# Side-chain substitutions in a minibinder against FabZ

The target was the bacterial 3-hydroxyacyl-[acyl-carrier-protein] dehydratase FabZ.

Target sequence: MALYNKEQIMEIIPHRDPFLLIDEVEELEVGKRVVATKFISPDSFWFQGHFPGHPVTPGVLIIEMLAQAGAVCALSMPENQGKIAFFAGIDKAKFRRQVLPGDTLRLEVEMLRVRGNFGMGKGTATVGGERAASAEITFALMK

Starting binder, 63 residues: GFLSLEELAELAKKAIGDFEIRNNFLRLAVVFYKAYEEDPDVDKETFKEEIEFLQRMYIKYSQ

Modelled complex:
Amino acid sequence: MALYNKEQIMEIIPHRDPFLLIDEVEELEVGKRVVATKFISPDSFWFQGHFPGHPVTPGVLIIEMLAQAGAVCALSMPENQGKIAFFAGIDKAKFRRQVLPGDTLRLEVEMLRVRGNFGMGKGTATVGGERAASAEITFALMK
Amino acid sequence: GFLSLEELAELAKKAIGDFEIRNNFLRLAVVFYKAYEEDPDVDKETFKEEIEFLQRMYIKYSQ
Repeated sequence: MALYNKEQIMEIIPHRDPFLLIDEVEELEVGKRVVATKFISPDSFWFQGHFPGHPVTPGVLIIEMLAQAGAVCALSMPENQGKIAFFAGIDKAKFRRQVLPGDTLRLEVEMLRVRGNFGMGKGTATVGGERAASAEITFALMK
Repeated sequence: GFLSLEELAELAKKAIGDFEIRNNFLRLAVVFYKAYEEDPDVDKETFKEEIEFLQRMYIKYSQ
């Protein structure tokens, strides 16, 4: 059983369907580390036009999934309660394999720094243990 | 067409705190476009395609 379902995630971050991309949180060390998951349904909105006859999950949306997981981790800290997190930057983004309909992404974010109005985390997305994407993610925390 | 980074950033500034779906794509496009211009190690062709995808989604959800 997951630690958080979608409804519980919506209590922490402001994202809503169709842009609430993560499904569940499986593990959480508040302010330190999070594991979320996403099942890539064949009906996902981004497959229309990306690409006809060759459905592939856009890499930018995988990074957004990592950012949403990181936001859950940072905003669960008591000192950040009531704030919102905005994706502010990326560094060292890498895409290593395509993510296809039927894949389940494991989205792990290790927080490198959360202080003041900033957070930074290292995100890794895997499918069946294989790396699909990774990045360092910076987000702004605002009241 | 597709907007410049400057145009996207101006729109995103006006949409601070607005979580309508189009504005989420807009903000994400700004983040990736900045990395495209500033980070010499990004795969330029891949990032360009991803930025174009984000702008198409911004347009789609603005209708």

Every structure and binding effect described here was computed, not measured.

Round 1. Judged against the starting design, the F25V+L28R variant's predicted hold on the target was far looser. In the binder's second helix, F25 had rested against target F19 and F45, and L28 against target E64 and F87. The variant could not be placed reliably, so its contacts were unknown. Shrinking an aromatic ring and adding a charge beside a greasy surface could each have been costly, even with E64 nearby.

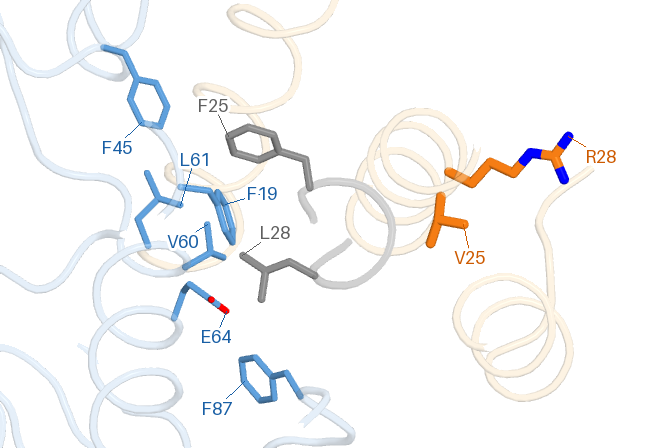
F25V+L28R laid onto the earlier design's pose near target F19, F45, E64 and F87, with old side chains gray, new ones orange and target residues blue. Only one of the repeated predictions is pictured each time, with dashes for its possible hydrogen bonds; the text goes by what most predictions agree on, which may be fewer bonds.

Round 2. For F25Y+F53M, the computation gave much weaker binding, with no trustworthy bound structure. Binder F53, in the third helix, had sat among target W46, H50, P58, V60 and L61. A flexible methionine might fill that space less well than a flat ring, but the hydroxyl added at position 25 could also have contributed.

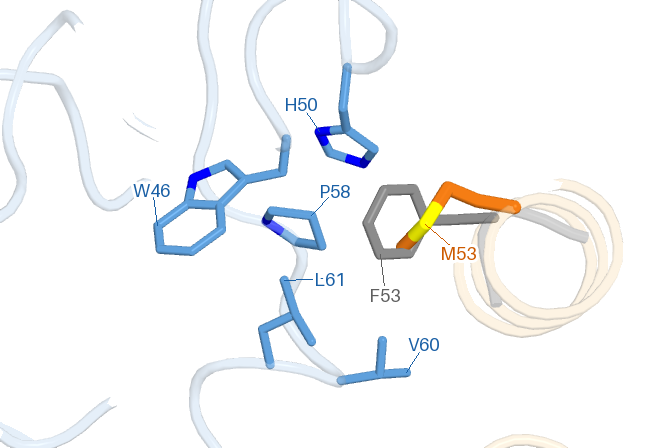
F53M with target W46, H50, P58, V60 and L61.

Round 3. I21K+F53M greatly weakened the predicted interaction, and the binder's position was again uncertain. In the second helix, I21 had touched target P18 and F19, a nonpolar patch with little to offer a lysine's charge. F53M had now appeared in two badly weakened variants, which made it a suspect without isolating its effect.

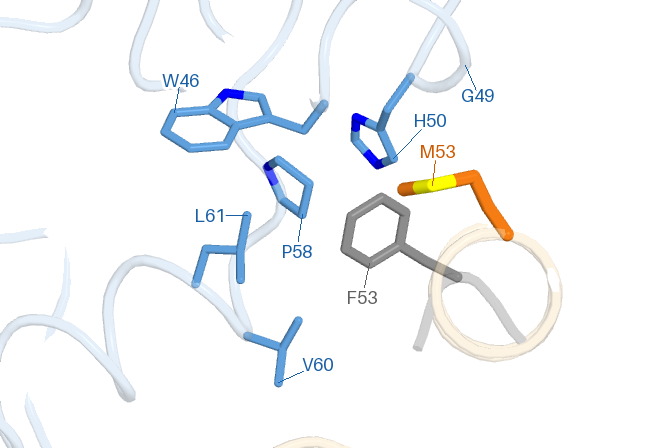
F53M beside target W46, G49, H50, P58, V60 and L61.

Round 4. Relative to the incumbent, still the starting design, N24Y made a poorer binder in the model. The second-helix asparagine had leaned on target F19; tyrosine kept that contact and also reached target H15. The contacts alone did not explain the loss, though a rigid, bulky ring may have been awkward to accommodate here.

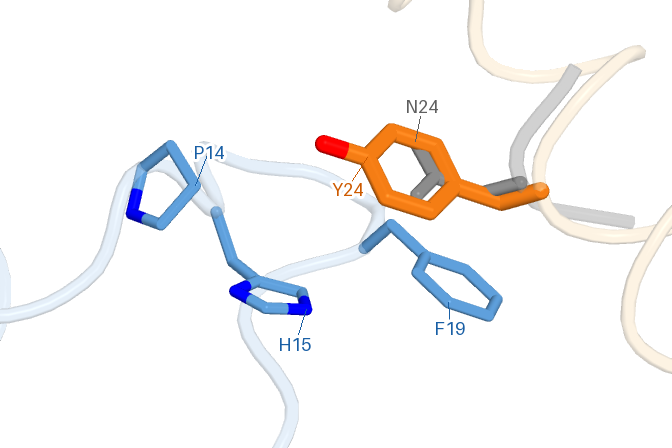
N24Y with target P14, H15 and F19.

Round 5. Computationally, the binder carrying E50S bound comparably to the incumbent, which stayed in place. From the third helix, E50 had hydrogen-bonded to the backbone of target G59 and V60. The shorter serine still touched V60 but gave up those bonds, and binder A35 and F47 lost contact with target I90. Perhaps shedding a partly buried charge offset the losses.

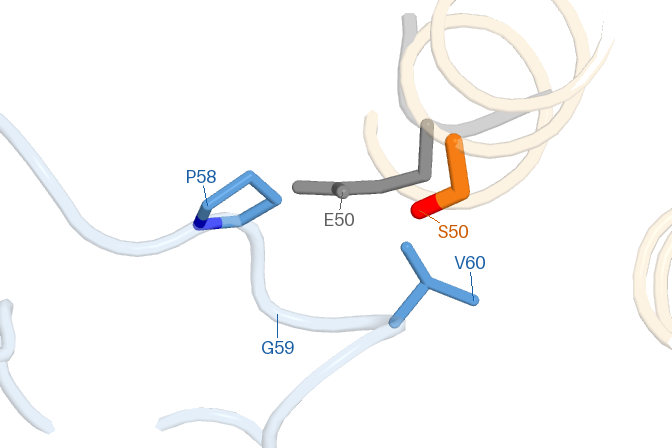
E50S with target P58, G59 and V60.

Round 6. According to the prediction, I16A+L28Y bound far worse than the incumbent, and no dependable pose emerged. Binder I16, in a loop, had only grazed target M142, whereas L28 lay squarely against target E64 and F87. Crowding by the larger tyrosine seemed the likelier cause, although the trimmed loop residue could not be cleared.

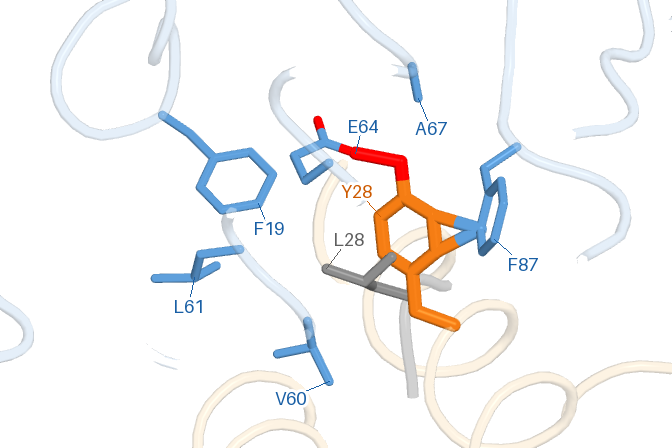
L28Y among target F19, V60, L61, E64, A67 and F87.

Round 7. The I21L variant's modelled grip was about as firm as the incumbent's, and the substitution was not kept. Leucine met target P18 and F19 just as isoleucine had. The two side chains match in size and greasiness, so this patch appeared indifferent to where the branch fell.

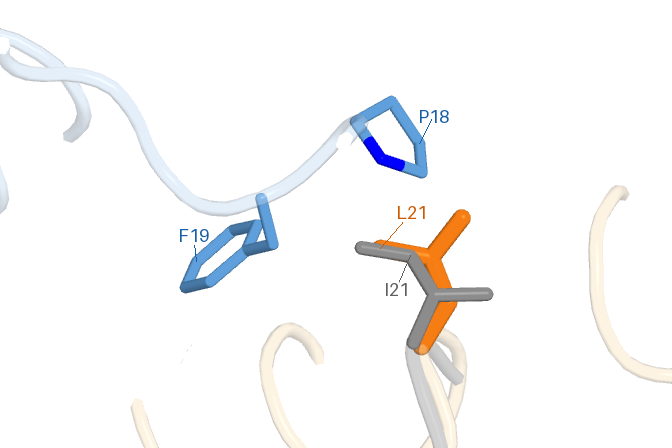
I21L with target P18 and F19.

Round 8. Tighter binding was computed for N24Q+F53W, which became the incumbent. Binder Q24 stayed against target F19, and W53 kept the phenylalanine's neighbors: target W46, H50, P58, V60 and L61. The broader tryptophan ring may have covered them more fully, while glutamine added reach without tyrosine's bulk. Since they arrived together, neither substitution could take the credit.

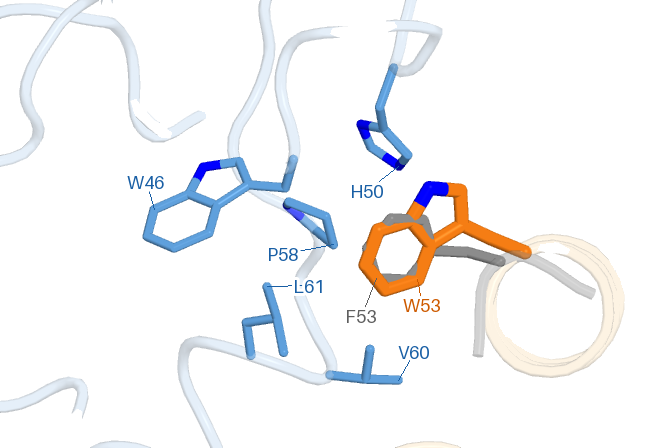
F53W with target W46, H50, P58, V60 and L61.

Round 9. F19H+L28Y sharply weakened the modelled interaction compared with the new incumbent, leaving no credible placement on the target. The binder's own F19, in a loop, had nestled against target P14 and I84, nonpolar partners that probably suit histidine less well. L28Y had now featured in two steep declines, though always with another substitution.

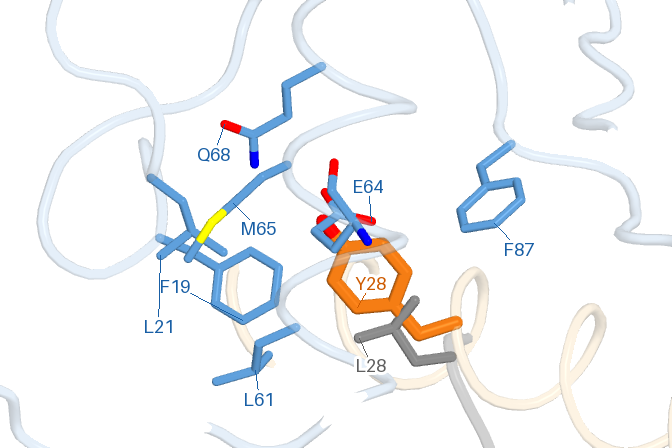
L28Y laid onto the earlier design's pose, near target F19, L61, E64, Q68 and F87.

Round 10. K60Y+Y61F yielded a binder predicted to be roughly equivalent to the incumbent, and it was not carried forward. In the third helix, K60 had brushed target Q48, and its replacement found no lasting partner. F61 settled against target F45, which Y61 had only skimmed. Meanwhile, binder E50 traded its hydrogen bond to the target V60 backbone for one to target H50. These shifts apparently netted little.

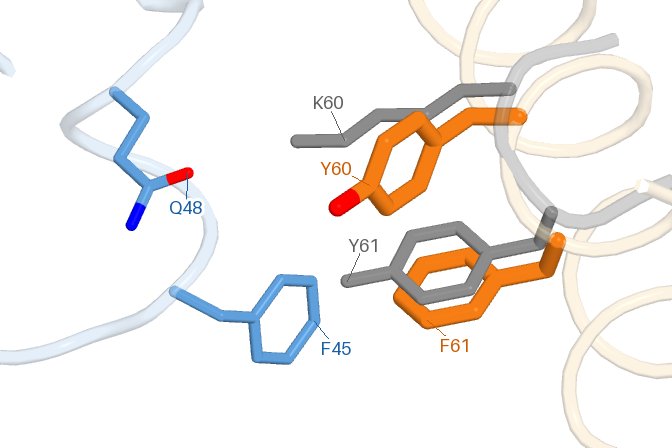
K60Y+Y61F with target F45 and Q48.

Round 11. In the calculation, Q24M+F32L compared very unfavorably with the incumbent. Methionine preserved position 24's contact with target F19. Farther along the second helix, F32 had spanned target V60, I63 and I90, but leucine reached only V60. Binder L28 picked up that valine while W53 lost it. The vacated space near I63 and I90 pointed toward F32L, though this pairing could not prove it.

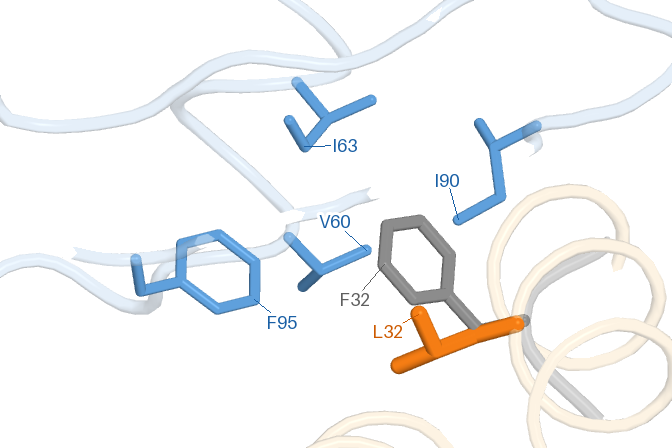
F32L with target V60, I63, I90 and F95.

Round 12. The F25Y+Y61H variant was predicted to bind worse than the incumbent. Binder Y25 still lay against target F19 but no longer met target F45, and H61 lost the faint touch that Y61 had made with that same ring. Both substitutions put more polar groups near F45, so poorer coverage of it was a plausible explanation.

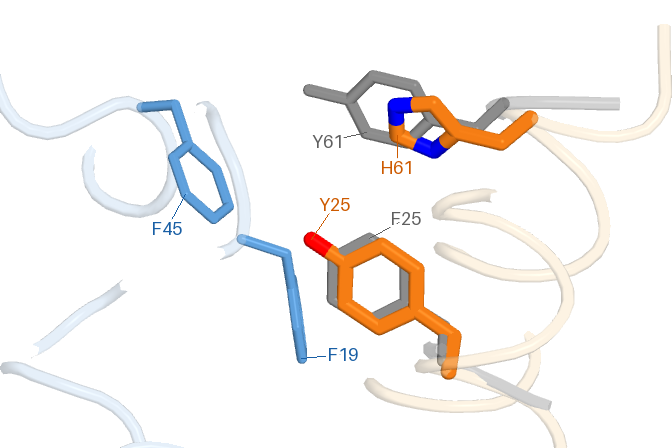
F25Y+Y61H with target F19 and F45.

Round 13. Against the incumbent, E50Q+L54I had a firmer predicted hold, and both substitutions were adopted. Binder Q50 retained the hydrogen bonds to the backbone of target G59 and V60, though not the contact with target P58. One helical turn along, I54 touched V60 as leucine had. Elsewhere, binder F19 gained target H15 and binder L28 gained V60. A neutral amide can make such bonds without the cost of burying a charge, which would fit the serine result, but the isoleucine may also have helped.

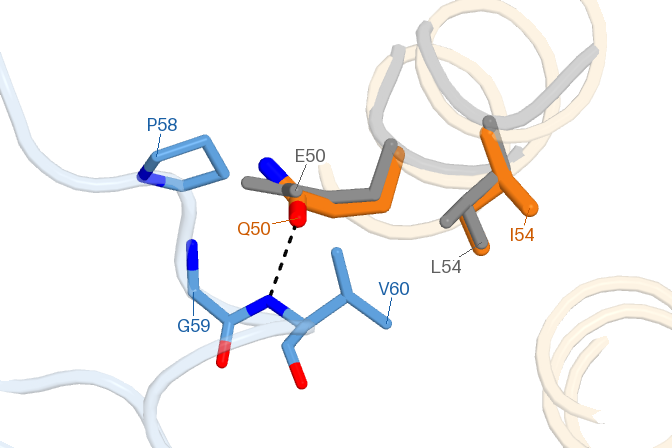
E50Q+L54I with target P58, G59 and V60.

Round 14. The computed result for D39L was far weaker binding than the incumbent's. This binder loop aspartate had sat near the like-charged target D91, but it had also hydrogen-bonded to the backbone of target K92. Leucine made no persistent target contact, and binder F19 slipped away from target H15. The hydrogen bond, or the aspartate's role in shaping the loop, probably outweighed any repulsion.

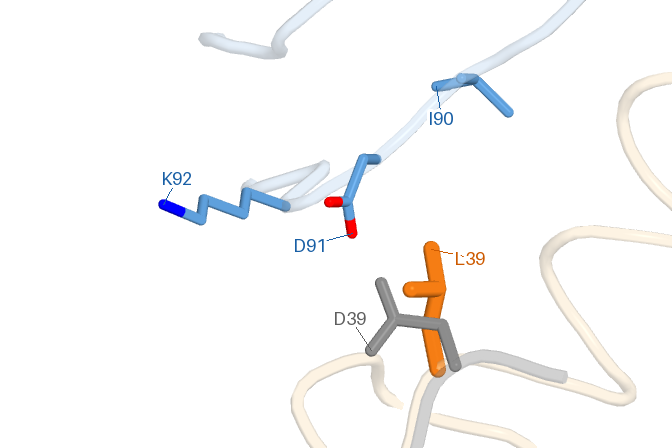
D39L with target I90, D91 and K92.

Round 15. F32L on its own greatly weakened the predicted interaction relative to the incumbent. As in round 11, leucine kept target V60 but let go of I63 and I90, and a new contact between binder F47 and target F95 did not compensate. This time the substitution was isolated, supporting the inference that this hydrophobic site needed the ring's reach.

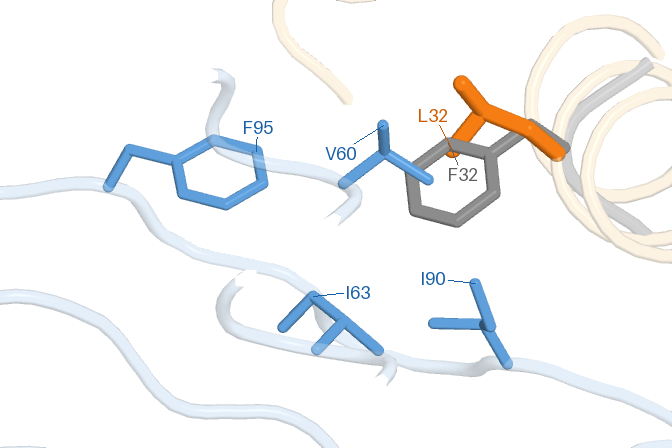
F32L beside target V60, I63, I90 and F95.

Round 16. A29L made the design a better predicted binder than the incumbent, and it was kept. Neither alanine nor leucine at this second-helix position had steady contact with the target, and binder M57 actually lost touch with target F45. The contacts did not account for the gain; improved packing within the binder was one possibility.

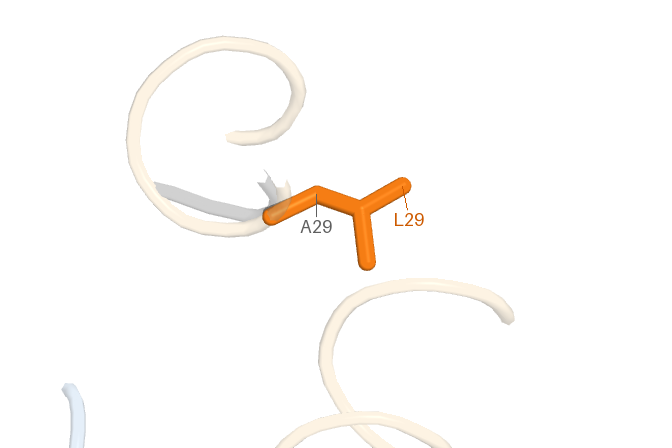
A29L, with no target residue close enough to be drawn.

The best design overall carried N24Q+A29L+E50Q+F53W+L54I. It was predicted to bind far better than the starting design, with a confidently modelled interface.

Final binder: GFLSLEELAELAKKAIGDFEIRNQFLRLLVVFYKAYEEDPDVDKETFKEQIEWIQRMYIKYSQ

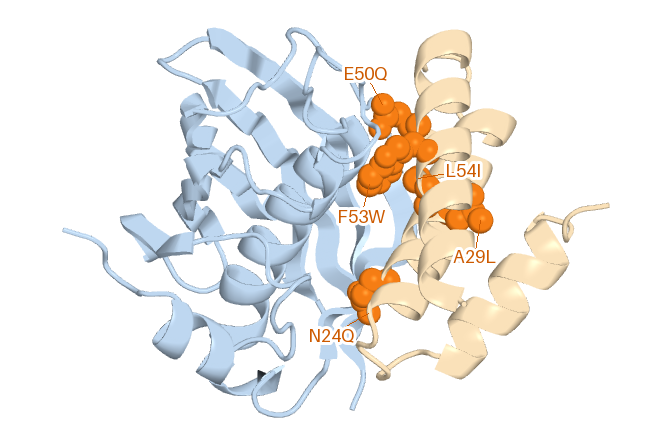
The whole final complex, with the target pale blue, the binder pale orange and side chains that differ from the start shown as orange spheres.

For this target, the predictions favored a largely hydrophobic face built from the binder's second and third helices. The clearest requirement was a large nonpolar side chain at binder position 32, where phenylalanine bridged target V60, I63 and I90. Binder W53 filled the site around target W46, H50 and P58, while F25 covered target F19 and F45, and L28 lay between target F19, V60, E64 and F87. The evidence for those three choices came only from paired substitutions. Binder F19, V31 and F47 extended the nonpolar face, although the last two were never varied. Position 21 accepted isoleucine or leucine, and leucine was preferred to alanine at position 29, away from direct contact.

The favored polar residues included two that met the target's backbone: binder Q50 at G59 and V60, and binder D39 at K92. In the final model, binder Q24 rested on target F19, and binder R27, also never varied, formed a salt bridge with target E64.

The predictions argued most directly against leucine at binder positions 32 and 39 and tyrosine at 24. More tentatively, they disfavored methionine at 53, arginine or tyrosine at 28, valine or tyrosine at 25, lysine at 21 and histidine at 19 or 61. Overall, they favored keeping the aromatic contacts filled, keeping new charges off the greasy patches, and checking what a polar residue bonds to before replacing it.